# Shaping a minibinder against an ArsR family regulator

The target is an ArsR family transcriptional regulator from Dictyoglomus: MPKKENYTALSDEALQNMSDILKILAHPLRIKLIFILAQNSATVSDLLKILNVRQPNLSQHLTLLKRVKLLKTKREGKSVYYQLSHPEIRDLLESINEITKEIQR

The starting design is a minibinder of 86 residues: DDSEFQAALLKEAGALGLNLEESMNYAVYTIGRYFGMSEKEIESFRKYVFREAATFPEDFKDPGFTLEDLVAFVDDTYDLFLEAIQ

This is the structural model for those sequences.
Amino acid sequence: MPKKENYTALSDEALQNMSDILKILAHPLRIKLIFILAQNSATVSDLLKILNVRQPNLSQHLTLLKRVKLLKTKREGKSVYYQLSHPEIRDLLESINEITKEIQR
Amino acid sequence: DDSEFQAALLKEAGALGLNLEESMNYAVYTIGRYFGMSEKEIESFRKYVFREAATFPEDFKDPGFTLEDLVAFVDDTYDLFLEAIQ
Repeated sequence: MPKKENYTALSDEALQNMSDILKILAHPLRIKLIFILAQNSATVSDLLKILNVRQPNLSQHLTLLKRVKLLKTKREGKSVYYQLSHPEIRDLLESINEITKEIQR
Repeated sequence: DDSEFQAALLKEAGALGLNLEESMNYAVYTIGRYFGMSEKEIESFRKYVFREAATFPEDFKDPGFTLEDLVAFVDDTYDLFLEAIQ
């Protein structure tokens, strides 16, 4: 079946990959983590002090983001720091934030 | 830190068919040795991890809580343990 005009020049694979990332971003705590980590890298201890969440829940979200390579860890001395792998993701989320504000007017 | 190390740990634990407690012990000792802990330090770390886990019993009972989540919990608890013993 021929596709109706595909506005994007993206392959089906690229569209699926983009969809997968967007699904991962579709969670309030994961969005908040990205904004926090965009300011500074942080240990789990730092993140628990900032967030009102149970540690096993935080660890699940951090591991999910790390598995899809949106976060990475770096060991400095005995400490392990989480940081954004792709800091430009913050700008994407901020654009979405701006859109939501327009919709809510 | 190394996602390859964690992936290897997950594969070994899964292949051994370990239950939750056995998997947590395996993760504690493996991670403890990765960070260069002595046997005595690893035992202290183990007690800390199990005490922390006991405060969240429902999380570990959740059918969606995977072996990967358990390893991540232990790994992240290392940072909390270091802060607690300083």

The site on the target includes a helical surface (V44, S45, L48 and a stretch from Q55 to R67), the loop residue R54, and strands with a connecting loop that carry R75, K78, S79, V80 and Y82. The binder meets it mainly through helix 5. Every structure and binding outcome here comes from computation, and none from experiment. Each round edits the best design so far, called the parent sequence.

## The start of helix 5 and the loop before it

Round 1. What does D69E, a longer acid early in binder helix 5, do?

Prediction: The variant is expected to be a weaker binder. Binder D69 rests against target Q60 and hydrogen-bonds to it. Glutamate may overshoot that partner, but the complex is modelled too uncertainly to tell.

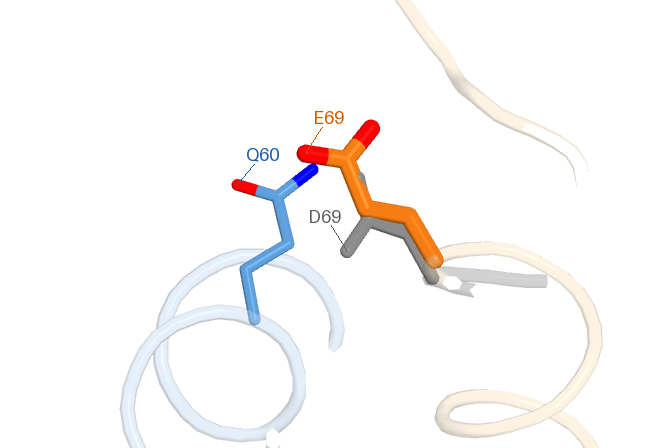
D69E near Q60, with the old side chain in gray, the new one in orange and the target residue in blue. Only one of the repeated predictions is pictured each time, with dashes for its possible hydrogen bonds; the description keeps to bonds found in a majority of the models.

Round 2. What if helix 5 takes D69V and F73Y together?

Prediction: A stronger binder is expected, and it becomes the parent sequence. Valine gives up the hydrogen bond to target Q60 but packs against Q60 and T63. Tyrosine stays on target Q55 and P56 and adds S59, though a backbone hydrogen bond to Q55 goes. Elsewhere, binder D2, F60 and G64 gain contacts with target R75, P56 and Q60 respectively. Broader packing may explain the gain, but neither edit can be credited alone.

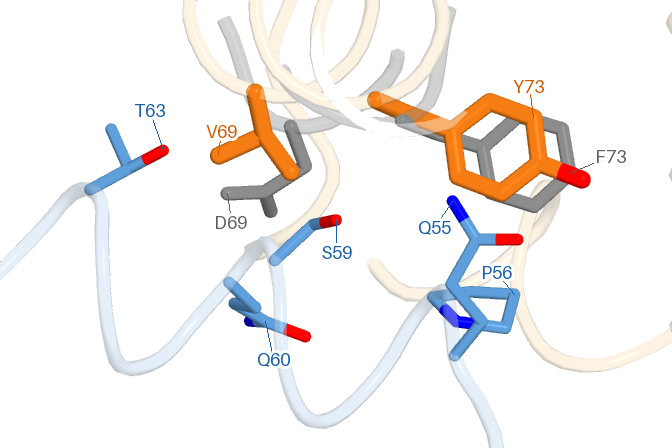
D69V and F73Y with target Q55, P56, S59, Q60 and T63.

Round 3. How does V69T, which swaps a methyl for a hydroxyl, compare?

Prediction: This design is expected to be a weaker binder. Threonine keeps target Q60 but loses T63. Since the two side chains are nearly the same shape, the result suggests that this spot prefers a nonpolar surface.

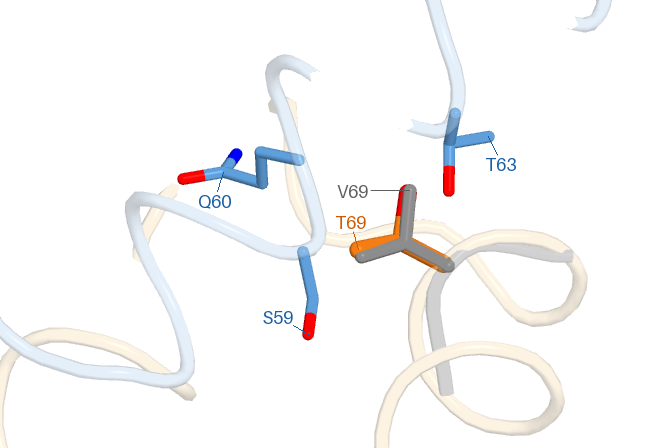
V69T with target S59, Q60 and T63.

Round 4. What comes of D62A, in the binder loop before helix 5?

Prediction: Alanine is expected to make a weaker binder. The aspartate only grazes target Q60, and alanine has no lasting contact. So small a difference explains little; perhaps the aspartate helps shape the loop.

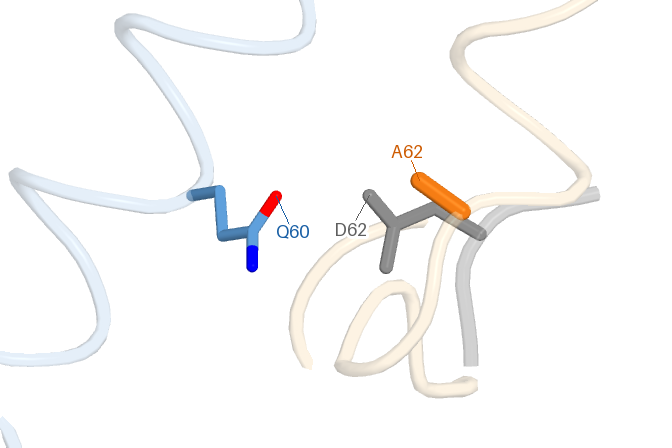
D62A beside target Q60.

## The body of helix 5 and its flanking contacts

Round 5. Suppose F65Y in that loop joins D76L in the middle of helix 5. What follows?

Prediction: The pair is expected to give a far weaker binder. In the parent sequence, F65 lies on target P56, while D76 touches target V44 and Y82 and hydrogen-bonds to S59 and Y82. Leucine cannot make those bonds, a plausible cost, but the variant has no reliable placement and either edit could be responsible.

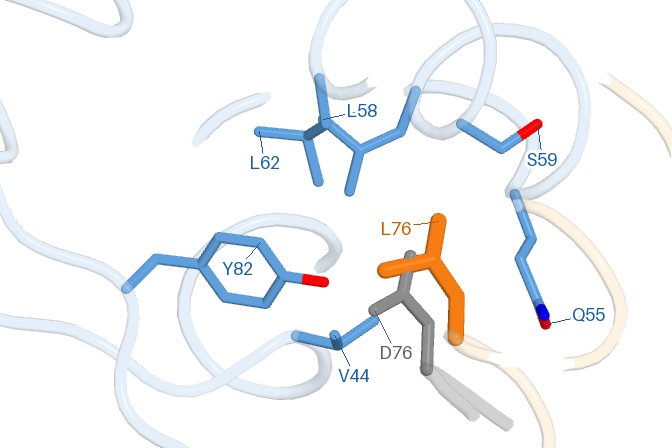
D76L among target V44, Q55, L58, S59, L62 and Y82.

Round 6. What about D79F, one turn further along helix 5?

Prediction: This is expected to be a stronger binder, and the edit is carried forward. The aspartate touches target T43, whereas phenylalanine lies against target S79 and V80. Binder L80 also gains target V44, although binder D2 loses its salt bridge to target R75. A broad nonpolar ring probably suits this strand surface better than a small charged group.

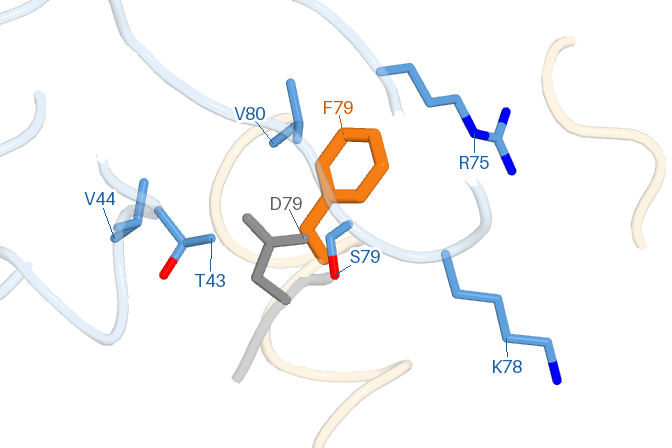
D79F with target T43, V44, R75, K78, S79 and V80.

Round 7. How does the binder loop respond to F65P?

Prediction: A far weaker binder is expected. Proline loses the ring's contact with target P56, and the effect spreads: binder F56 leaves target P56, binder G64 loses its backbone hydrogen bond to target Q60, and binder V69 leaves target T63. A new backbone bond between binder D59 and target Q60 evidently does not compensate. Proline probably reshapes the loop as well as removing packing surface.

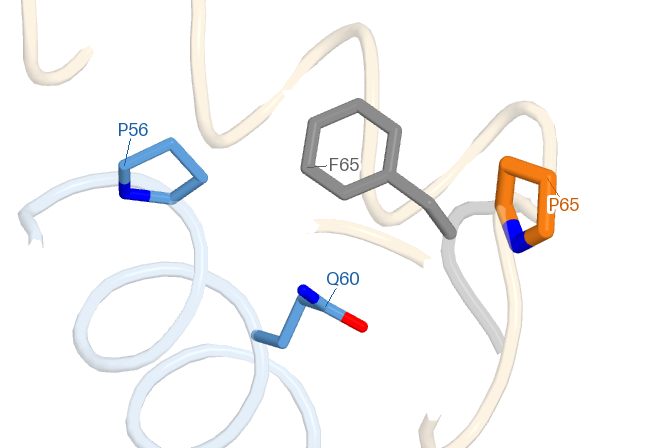
F65P with target P56 and Q60.

Round 8. What happens when D59E lengthens an acid in binder helix 4?

Prediction: The result is expected to be a weaker binder. Both acids touch target R54 and P56 and form a salt bridge with R54, and binder T55 even gains a backbone hydrogen bond to that arginine. The contacts do not explain the decline.

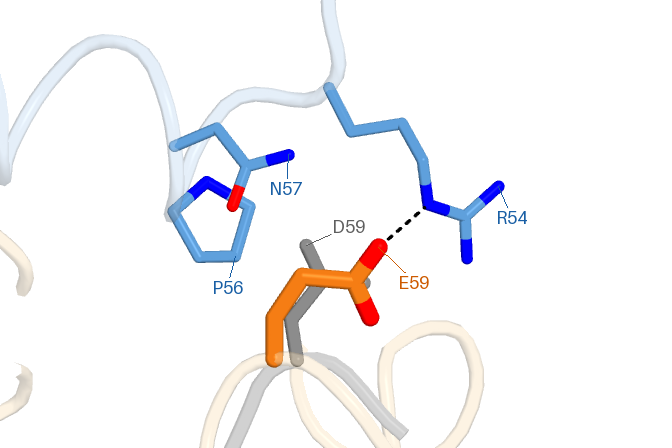
D59E with target R54, P56 and N57.

Round 9. And F35V, over in binder helix 2?

Prediction: Valine is expected to yield a weaker binder. Phenylalanine lies against target R75, while valine finds no consistent partner. Aromatic rings pair well with arginine, and valine is probably too short to reach it.

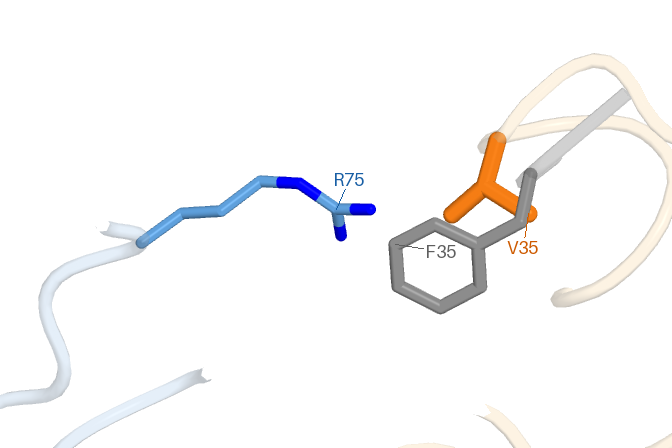
F35V beside target R75.

Round 10. What does F79Y do by adding a hydroxyl to this helix 5 ring?

Prediction: Binding is expected to be about the same, so the parent sequence keeps F79. Tyrosine retains target S79 and V80, reaches K78 and hydrogen-bonds to R75. The shared ring seems to be what counts, and the new bond may only repay the cost of taking the hydroxyl out of water.

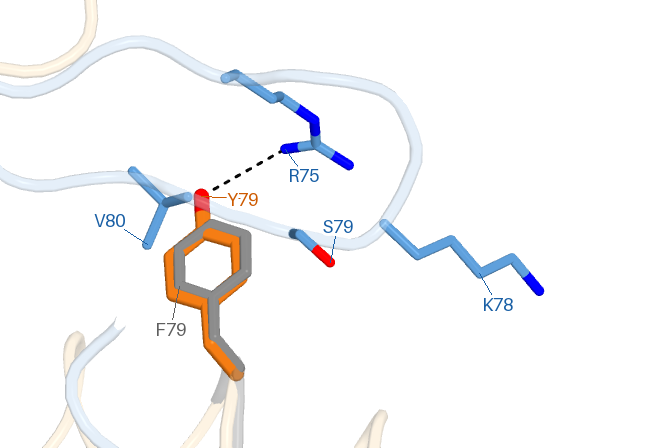
F79Y with target R75, K78, S79 and V80.

Round 11. How does L80F fare at the next position?

Prediction: It is expected to be a far weaker binder. Leucine nestles among target V44, S45, L48 and Q55. With phenylalanine, no dependable arrangement of the complex emerges. A reasonable inference is that the rigid ring is too bulky for this space.

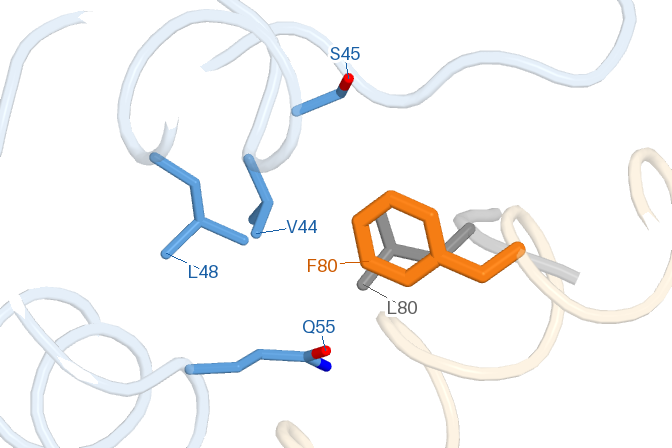
L80F among target V44, S45, L48 and Q55.

Round 12. What is the effect of D76I, a nonpolar residue in the middle of helix 5?

Prediction: We expect a weaker binder. Isoleucine packs against target V44, Q55 and S59, but the aspartate's hydrogen bonds to target S59 and Y82 are gone, as is the backbone bond from binder G64 to target Q60. The two target hydroxyls appear to need an acceptor more than extra packing.

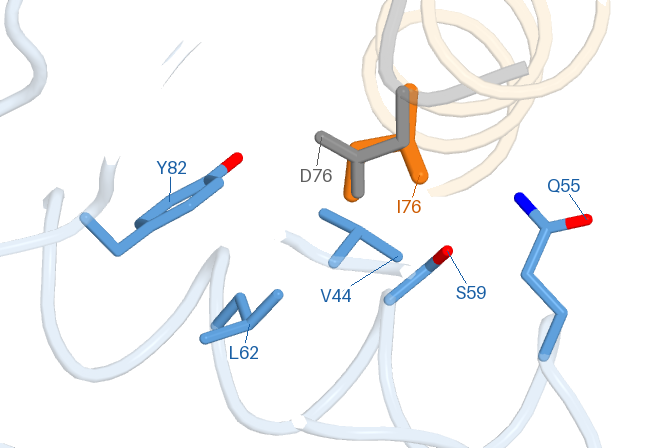
D76I with target V44, Q55, S59, L62 and Y82.

## On and off the contact face

Round 13. What does D75M, the neighbouring position in helix 5, bring?

Prediction: The design is expected to be a far stronger binder, and it becomes the parent sequence. Neither side chain holds a contact with the target, but binder D2 regains its salt bridge to target R75. Methionine favors a helix more than aspartate does and removes a charge from a very acidic binder, so it may steady the fold. The contacts alone hardly account for so large a gain.

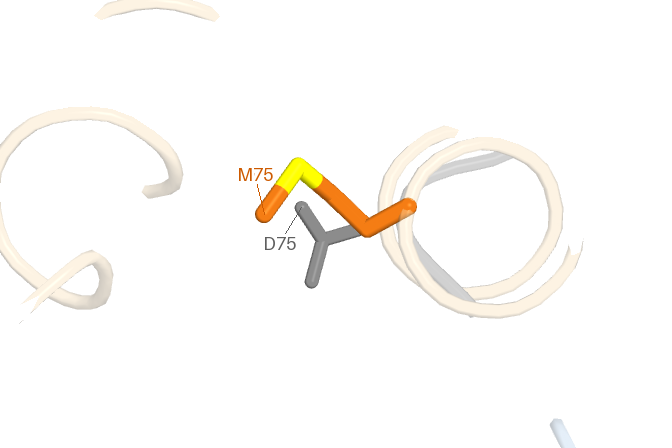
D75M, with no target residue close enough to be drawn.

Round 14. Where do F65H in the loop and L80F in helix 5 lead?

Prediction: Together they are expected to make a far weaker binder. In the parent sequence, F65 covers target P56 and L80 sits among target V44, S45, L48 and Q55; the variant cannot be placed with confidence. L80F alone behaves similarly in round 11, so we learn little about histidine.

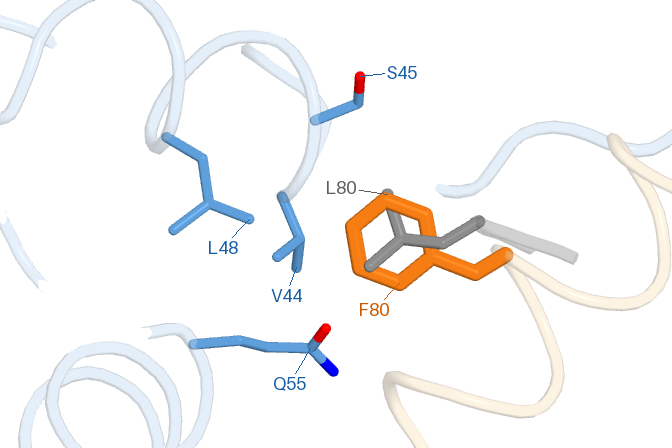
L80F with target V44, S45, L48 and Q55.

Round 15. What if A13L enlarges a side chain in binder helix 1?

Prediction: A binder of similar strength is expected, and the edit is not kept. Neither residue engages the target steadily. Binder Y73 gains a backbone hydrogen bond to target Q55, while binder F56 and D59 lose some packing and binder D76 loses its bond to target S59. These shifts have no clear net effect.

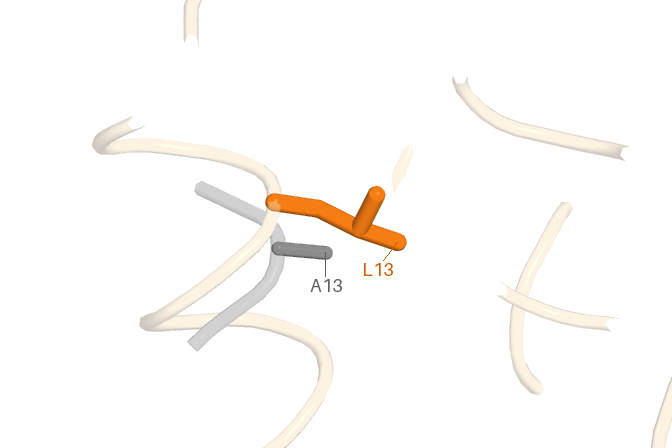
A13L, with no target residue near enough to show.

## Helix 4, the loop and helix 5 in combination

Round 16. What results from D59G in helix 4 with F79D in helix 5?

Prediction: This combination is expected to be a weaker binder. Glycine loses the salt bridge to target R54 and only brushes P56, N57 and Q60. Binder F79, which now spans target R75, K78, S79 and V80, gives way to an aspartate that reaches only V80. That fits round 6, though both edits may contribute.

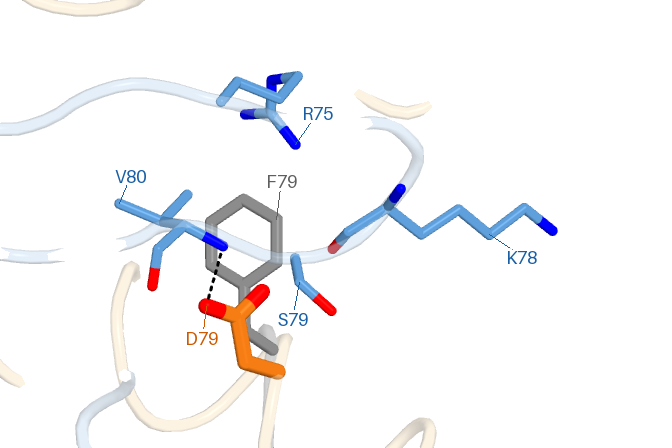
F79D with target R75, K78, S79 and V80.

Round 17. How about F65M in the loop with L80K in helix 5?

Prediction: The expected strength is about unchanged, and the parent sequence stays. Methionine takes over the contact with target P56. Lysine leaves target V44 and S45 but lies along L48 and hydrogen-bonds to Q55. Its flexible chain may adapt where a ring cannot, although the two edits could also offset each other.

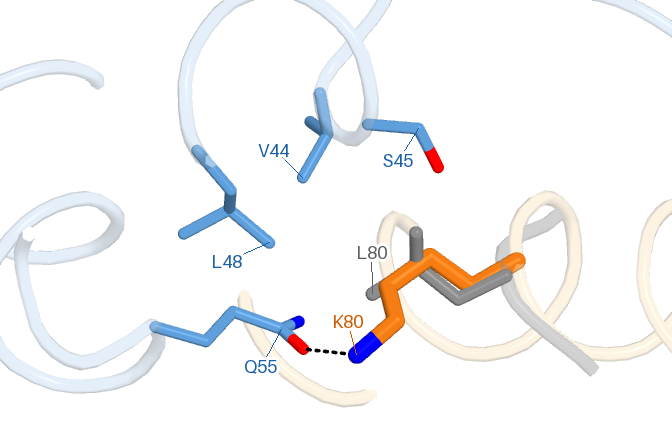
L80K with target V44, S45, L48 and Q55.

Round 18. What do D59S in helix 4 and V69L in helix 5 do together?

Prediction: A far weaker binder is expected. Serine keeps target P56 but loses R54 and its salt bridge. Leucine touches target S59 and Q60, where valine touches Q60 and T63. Binder F65, Y73 and D76 also lose packing against target P56, S59 and Y82 respectively, suggesting a shift across the interface.

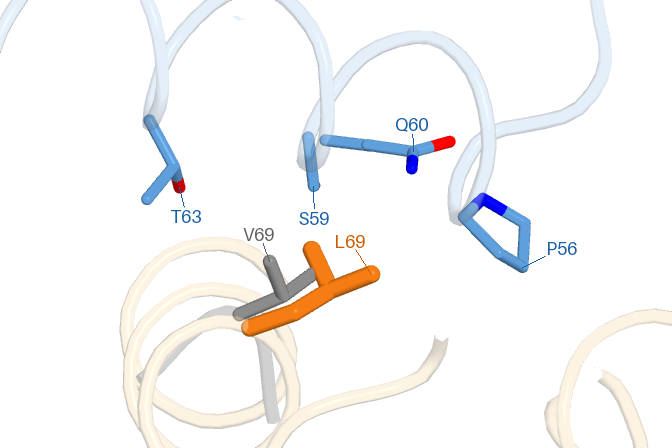
V69L with target P56, S59, Q60 and T63.

Round 19. And if V69L comes with D1S, at the binder's N terminus?

Prediction: This pair is expected to give a weaker binder. Position 1 has no stable target contact either way. Leucine again trades target T63 for S59, and binder F65 and D76 again lose packing, which points to leucine as the likely cause. The steeper fall in round 18 may reflect the lost salt bridge, though neither round isolates an edit.

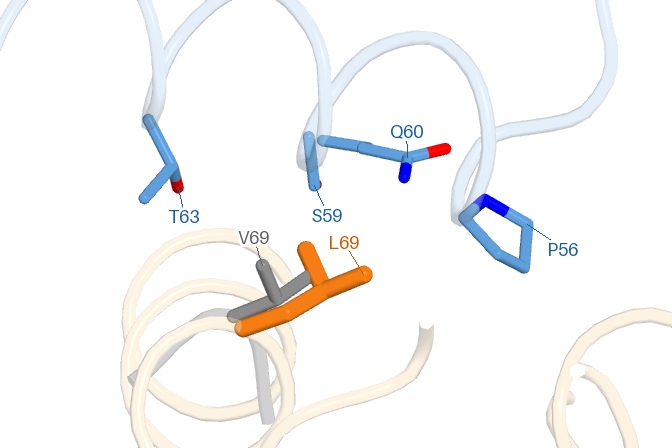
V69L beside target P56, S59, Q60 and T63.

## What this target wants from a binder

The best design is that of round 13, carrying D69V, F73Y, D75M and D79F. It is expected to be a far stronger binder than the start, and its interface is modelled with confidence.

Its sequence is: DDSEFQAALLKEAGALGLNLEESMNYAVYTIGRYFGMSEKEIESFRKYVFREAATFPEDFKDPGFTLEVLVAYVMDTYFLFLEAIQ

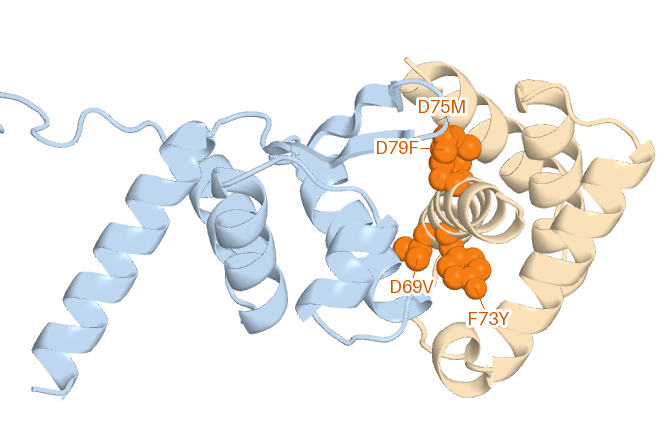
The whole final complex, with the target in pale blue, the binder in pale orange and the side chains that differ from the start as orange spheres.

Along binder helix 5, the predictions favor closely fitted packing around a polar centre. Position 69 does best with compact, nonpolar valine against target Q60 and T63, accompanied by binder Y73 over target Q55, P56 and S59. Binder D76 supplies an acceptor for the hydroxyls of target S59 and Y82. Position 79 suits phenylalanine or tyrosine against the target strand, and position 80 suits leucine, with lysine tolerated alongside F65M.

Around that helix, the predictions favor aspartate at binder position 59 for target R54, a sizeable nonpolar side chain at binder position 65 for target P56, and the ring of binder F35 for target R75. They also favor binder M75 and D62, despite little or no direct contact.

The predictions argue against proline at binder position 65, phenylalanine at 80, a nonpolar replacement at 76, and threonine or longer side chains at 69. Even D59E, which keeps both charge and contacts, is expected to weaken binding, so side-chain length deserves as much attention as chemical class.